The target is the preprotein translocase subunit SecB from Lactococcus.

Target sequence: MATLKFKNYFIESFSFRENNNFDIESENLDVDFNPKAVVNIIEDADMAAVLLSCTLGDESKIDCPFTGEVSLTGIFEIEYDKSDNEDVKLANDFLSQNSITILFPYLRSFIADMTLRTNKFPAFILQPFNVVEMVKDKDSVTVRRLKK

Starting minibinder sequence: QISPSEAVTVELIDDDPDDDNTRTETFIFRDRDGRELYRLTIRWTRIGGRIRPQITLEALGPVYPEDAVNALSDLLYQLL

Here is the predicted structure of the unmutated complex.
Amino acid sequence: MATLKFKNYFIESFSFRENNNFDIESENLDVDFNPKAVVNIIEDADMAAVLLSCTLGDESKIDCPFTGEVSLTGIFEIEYDKSDNEDVKLANDFLSQNSITILFPYLRSFIADMTLRTNKFPAFILQPFNVVEMVKDKDSVTVRRLKK
Amino acid sequence: QISPSEAVTVELIDDDPDDDNTRTETFIFRDRDGRELYRLTIRWTRIGGRIRPQITLEALGPVYPEDAVNALSDLLYQLL
Repeated sequence: MATLKFKNYFIESFSFRENNNFDIESENLDVDFNPKAVVNIIEDADMAAVLLSCTLGDESKIDCPFTGEVSLTGIFEIEYDKSDNEDVKLANDFLSQNSITILFPYLRSFIADMTLRTNKFPAFILQPFNVVEMVKDKDSVTVRRLKK
Repeated sequence: QISPSEAVTVELIDDDPDDDNTRTETFIFRDRDGRELYRLTIRWTRIGGRIRPQITLEALGPVYPEDAVNALSDLLYQLL
């Protein structure tokens, strides 16, 4: 049996910049969302730090009003039988997929707050995101195992 | 509460107010055969007028279909 406990998260960094190429007459706004994750497993402590980051927008697009970046770290406890190969697989799946699923609402909330606070744009709210598809892209999720 | 036409069903099985400031909800995720996949426990705690969730996810079986991860995502999107 494997158990994943979400302990806390922290914002590591963020940025926001207006796109100088933005056409104010654009009727439909398009802000690309490009997430990536790094899962740092600290096996001796039964802990993981999951760095979830993204870029927002593409400055070359005239219908993109801004660009930005956000990085946050989620802190998780993971309990599993390290001698049981099925538990090890479950723990890896939890940390590569379910941890991101838990963190996504916090990323969404922060982006909405960040964009609203500019007093230039309405809050930008991320749509539901398919974490399974993100994980299938081998460049989007990296798992690292660290000694204490 | 979740449509039975989906590959994974989500059921609220326990909703227990722990005290005036805390409430614990427990959800069970099942496949089409009724096999339990996840137990999700959310402990909602009110601190200074804010409600903070504590989230525990337990694996109840050796296999996690892709639809189970998507069902978890949909539920958390609605709750958080």

All structures and outcomes here are computed rather than measured, with each mutation's effect inferred from a prediction of the complex.

The first round changes L to I at position 72 of the binder. The modelled interaction is essentially unchanged, so the starting design remains the template, the best design so far and the one that receives the next mutations. L72, in the binder's first helix, rests against the target's N98 and T101, whereas isoleucine only grazes them. The binder's S73 settles against T101, but its L76 loses that contact, and its Y38 loses a hydrogen bond to N98. Moving the branch in this hydrophobic side chain seems to shuffle the packing without improving it.

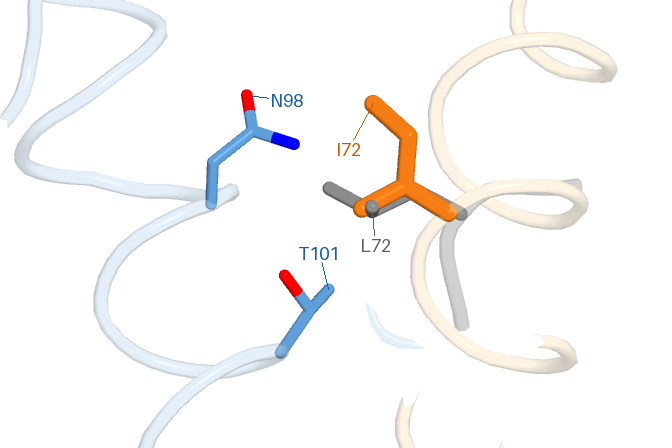
L to I at position 72, with the old side chain in gray, the new one in orange and the target's N98 and T101 in blue. These views use one predicted model apiece and draw its polar contacts as dashes; a bond that most other predictions lack is treated as absent in the text.

The next round changes I to V at position 55, E to D at position 58 and A to R at position 59. The calculation strongly disfavors the combination and cannot place the binder reliably. All three positions lie in the binder's fourth strand, which pairs with the start of the target chain: I55 and A59 form backbone hydrogen bonds with the target's F6 and A2, and E58 lies against its T3. Alanine's small side chain also meets the target's F94, so a long, charged arginine may fit poorly, although its effect cannot be separated from the others.

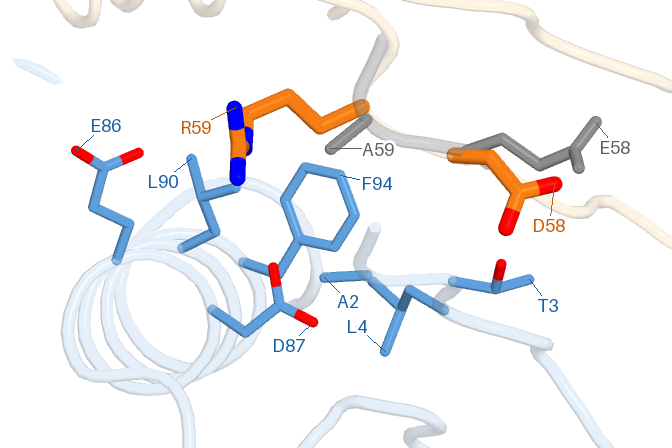
A to R at position 59 and E to D at position 58, laid onto the template's pose near the target's A2, T3, L90 and F94.

L to R at position 57 is then paired with L to I at position 72. The modelled interaction gets much weaker, leaving no trustworthy arrangement of the chains. In the template, L57 makes a backbone hydrogen bond with the target's L4 and nestles against its F94 and N98. Since isoleucine at 72 is neutral alone, arginine is the likelier cause, perhaps because it brings a charge into a place suited to a hydrophobic group.

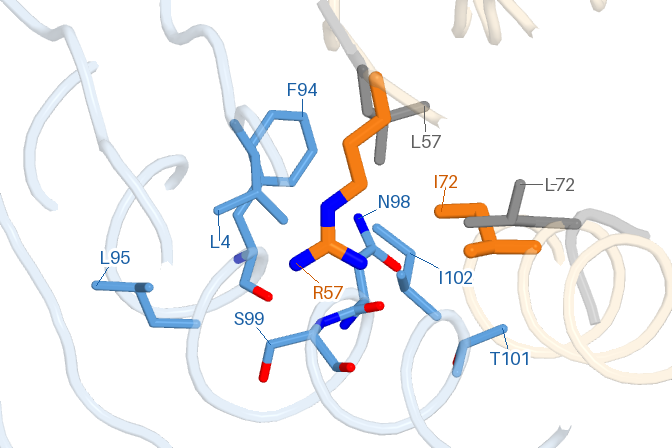
L to R at position 57 and L to I at position 72, overlaid on the template's pose beside the target's L4, F94, N98 and T101.

Near the binder's C terminus, the following round changes L to N at position 76, Y to N at position 77 and L to M at position 80. This variant is heavily disfavored, and its predicted placement is too uncertain to interpret. The template's L76 contacts the target's T101 and I102, Y77 meets the target's R108 and P128, and L80 covers its P105 and Y106. Small, polar asparagines plausibly take nonpolar surface away from this face of the helix, but no single mutation can be blamed.

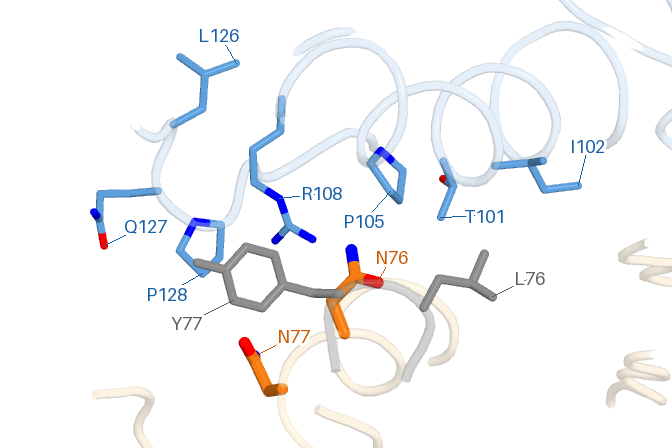
L to N at position 76 and Y to N at position 77, set on the template's pose with the target's T101, I102, R108 and P128.

Next come I to D at position 55 and S to T at position 73. Together they weaken the modelled interaction sharply, and no dependable complex emerges. The binder's I55 lies against the target's hydrophobic F6 and I102, while S73 only brushes the target's T101 and F129. Burying a carboxylate among nonpolar groups is generally costly, which makes aspartate the natural suspect without clearing threonine.

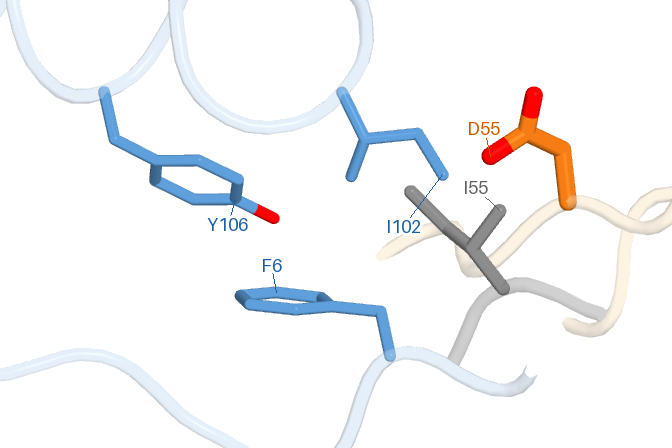
I to D at position 55, placed on the template's pose among the target's F6, I102 and Y106.

A single mutation follows, L to K at position 80. The calculation disfavors it by a wide margin, again without settling on a binding arrangement. The loss can be assigned to the binder's terminal residue, where leucine sits against the target's P105 and Y106. These rings apparently suit a branched hydrophobic partner much better than a flexible, charged one.

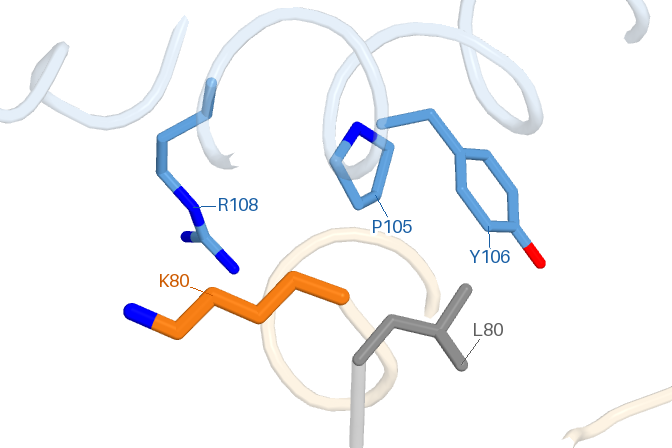
L to K at position 80, superimposed on the template's pose by the target's P105, Y106 and R108.

The next round changes I to Y at position 55. The modelled interaction gets weaker. Tyrosine keeps the backbone hydrogen bond with the target's F6 and still touches F6 and I102. Farther away, however, the binder's Y38 and Y77 lose their hydrogen bonds to the target's N98 and R108. One reading is that making room for the larger ring shifts the binder enough to disturb other contacts.

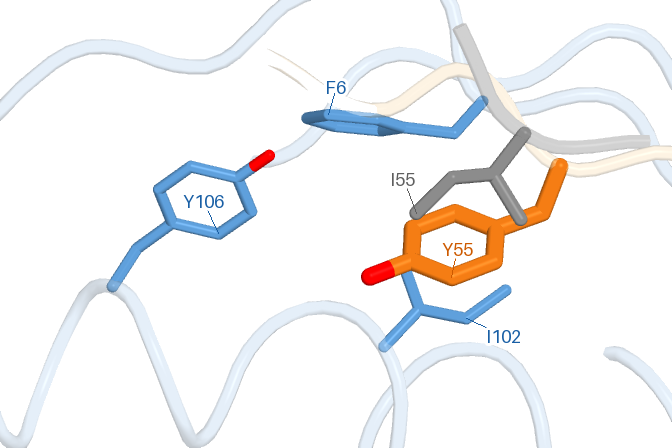
I to Y at position 55, with the target's F6, I102 and Y106.

Still on the starting design, another round changes Y to I at position 77. The calculation favors it, and this variant becomes the template. Isoleucine gives up the hydrogen bond to the target's R108, but stays against R108 and P128 and adds contact with the target's F104. Elsewhere, the binder's E66 trades a salt bridge with the target's K136 for a hydrogen bond to its N130, and the binder's V69 leaves the target's Q97. An aliphatic side chain seems to fit well enough to outweigh the lost polar contacts.

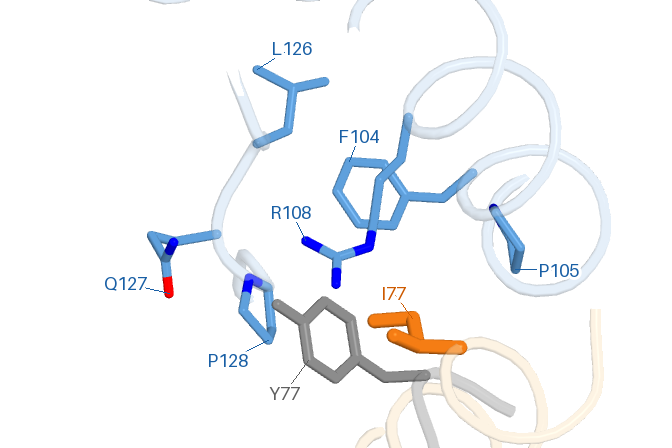
Y to I at position 77, with the target's F104, P105, R108 and P128.

The following round combines P to E at position 53, E to W at position 66 and I to L at position 77. The modelled interaction gets stronger, and all three mutations enter the template. Where proline hardly reaches the target's Y106, E53 forms a hydrogen bond to it. W66 loses the hydrogen bond to the target's N130 but spreads over its Q97, V132, V135 and K136, and removes a negative charge from beside its E133. L77 keeps the target's F104 and P128 and meets P105 in place of R108. Each change is chemically plausible, and their contributions cannot be told apart.

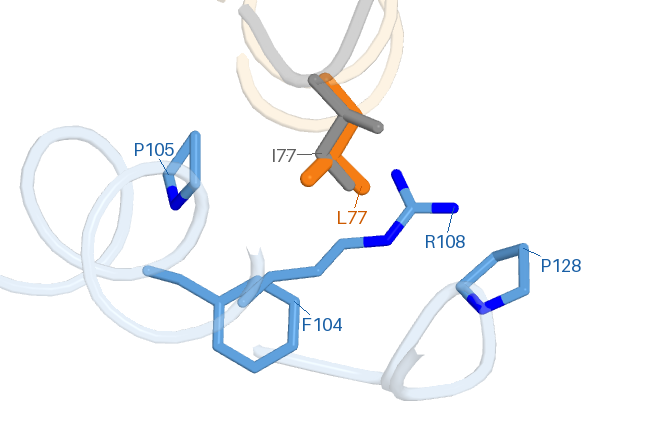
I to L at position 77, beside the target's F104, P105, R108 and P128.

A to G at position 7 then arrives with E to M at position 58. This pair is favored by the calculation and is carried into the template. Position 7, in a binder loop, has no consistent target contact with either residue. Position 58 by now lies against the target's M1, and methionine keeps that contact. The gains are next door: the binder's L60 rests on M1 and forms a backbone hydrogen bond with it, and the binder's A59 reaches the target's L90. The binder's W66 meanwhile leaves the target's Q97. Longer strand pairing may explain the improvement, though neither mutation is tested alone.

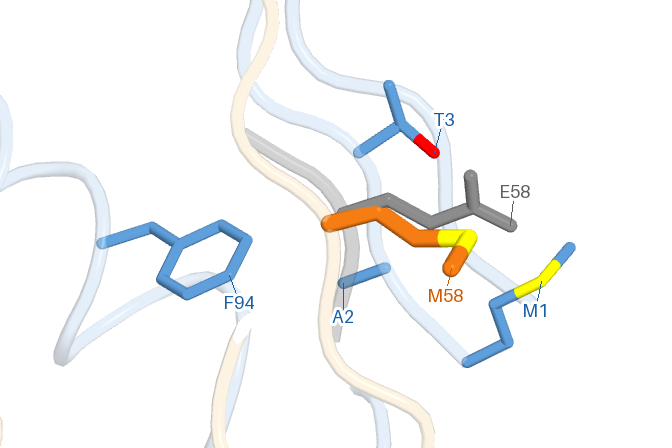
E to M at position 58, with the target's M1, A2, T3 and F94.

The next mutation is G to A at position 61. The calculation is about indifferent, so the template keeps glycine. Either residue in this loop only skims the target's L90. The binder's Y64 gains contact with the target's L90 and F94, and W66 regains the target's Q97, but the binder's L60 lets go of the target's M1, and E53 no longer packs against the target's Y106. These gains and losses appear to cancel.

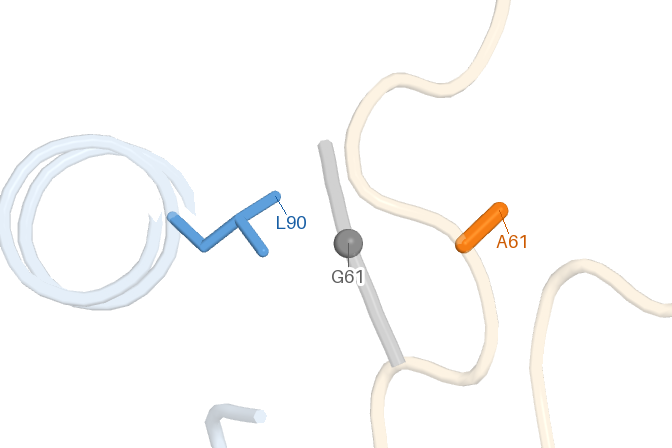
G to A at position 61, next to the target's L90.

Another round changes P to R at position 62 and L to H at position 72. The modelled interaction becomes far weaker, with no credible placement of the binder. The template's P62 sits in a loop against the target's E86, and L72 lies on the target's T101. Arginine might look like a good partner for glutamate, but removing proline may loosen the loop, and histidine puts a polar ring on a largely hydrophobic helix face. Either could be responsible.

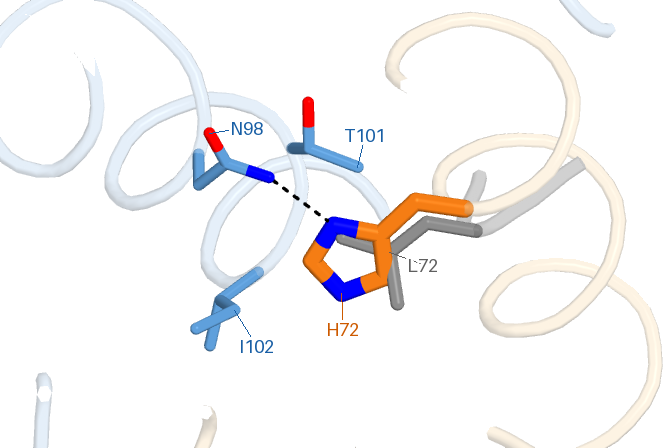
L to H at position 72, laid onto the template's pose near the target's N98, T101 and I102.

S to D at position 73 is tried next. It is strongly disfavored by the calculation. Aspartate makes fuller contact with the target's T101 than serine does, and the binder's V69 picks up the target's V131. However, the binder's L77 comes away from the target's F104 and P105, and L60 loses its backbone hydrogen bond with the target's M1. A larger, charged group here probably keeps the helix from seating as before.

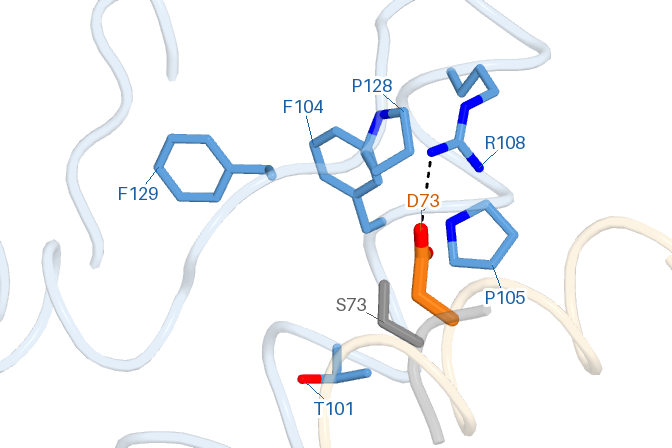
S to D at position 73, with the target's T101, F104, P105 and F129.

The following round pairs M to K at position 58 with S to D at position 73. The modelled interaction is much weaker than the template's. K58 lies on the target's T3 instead of M1, and D73 makes only glancing contact with the target's T101, F104 and F129. The binder's L60 and L77 suffer the same losses as with aspartate alone, so D73 may be explanation enough, and lysine does not rescue it.

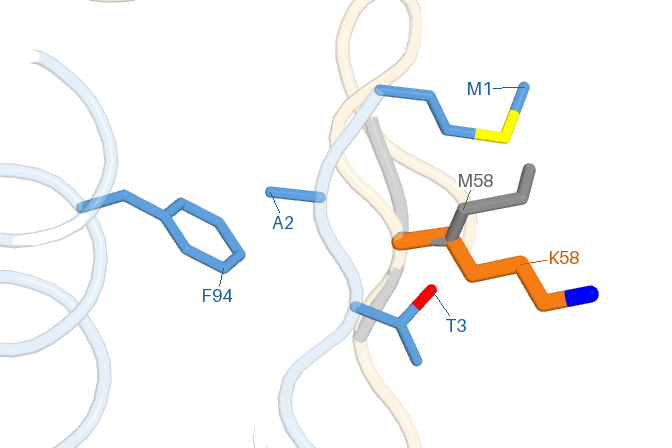
M to K at position 58, with the target's M1, A2, T3 and F94.

Next, I to L at position 55 joins A to F at position 59 and L to F at position 76. The calculation heavily disfavors the set and gives no reliable picture of the complex. In the template, I55 and L76 both touch the target's I102, while A59 tucks against the target's L90 and F94. All the replacements are hydrophobic, so shape and bulk are the likely trouble, although the responsible position is unknown.

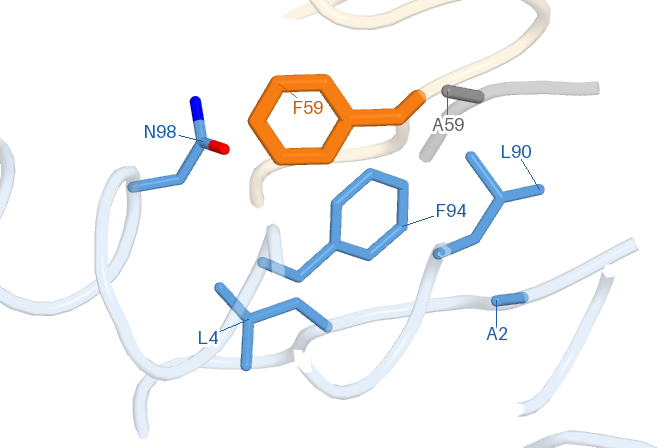
A to F at position 59, overlaid on the template's pose among the target's A2, L4, L90 and F94.

I to W at position 55 is then tested alone. It weakens the modelled interaction greatly. Tryptophan preserves the backbone pairing and packing with the target's F6 and adds a hydrogen bond to its Y106, but loses contact with its I102. The binder's W66 and L72 gain contacts with the target's V132 and N98. Against that, the binder's E53 and A59 stop packing against the target's Y106 and L90, and the backbone bond between the binder's L60 and the target's M1 disappears. As with tyrosine, a large ring seems to displace the binder.

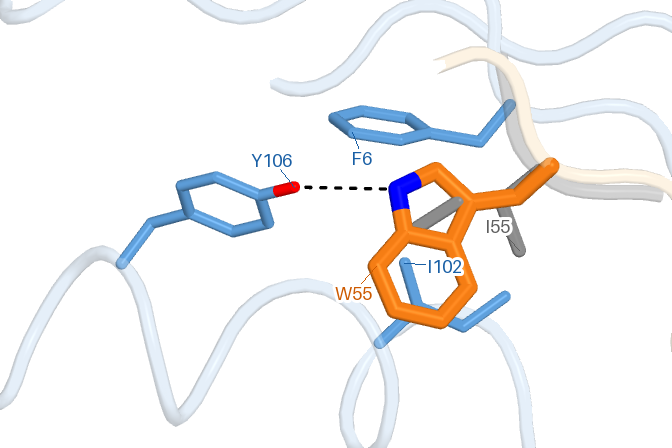
I to W at position 55, with the target's F6, I102 and Y106.

The best design overall is the template carrying A to G at position 7, P to E at position 53, E to M at position 58, E to W at position 66 and Y to L at position 77. Its modelled interaction is much stronger than the starting design's, and its interface is predicted with confidence.

Final sequence: QISPSEGVTVELIDDDPDDDNTRTETFIFRDRDGRELYRLTIRWTRIGGRIREQITLMALGPVYPWDAVNALSDLLLQLL

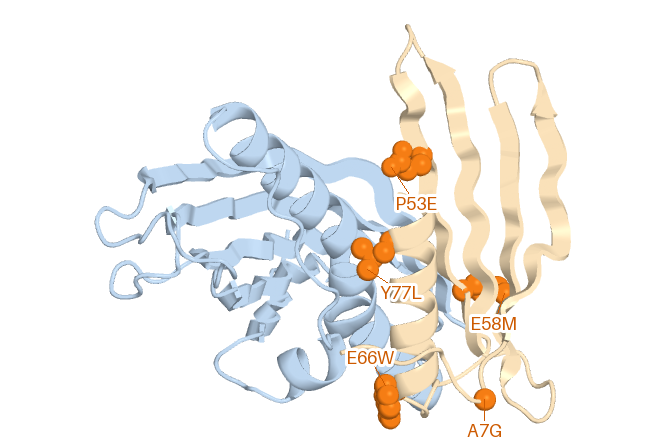
The whole final complex, with the target in pale blue, the binder in pale orange and the side chains that differ from the start as orange spheres.

The predictions favor a binder that pairs a strand with the target's M1 to F6 and lays aliphatic side chains along the target's helical surface from L90 to R108. On the binder's strand, that means isoleucine at 55, leucine at 57 and probably a small residue at 59, with backbone pairing continuing through L60. The binder's Y38 adds packing on the target's F94 and a hydrogen bond to its N98. On the binder's helix and tail, the predictions favor leucine or isoleucine at 72 and 77, leucine at 76 and 80, and a small, neutral serine at 73. The binder's G7, E53, M58 and W66 are supported only as parts of combinations, and G7 and W66 make no steady target contact in the final model. The clearest things to avoid are large aromatic rings at 55, aspartate at 73 and lysine at 80, followed by arginine at 57. Combined mutations also caution, less firmly, against charge at 55, bulk at 59 and polar residues at 72, 76 and 77.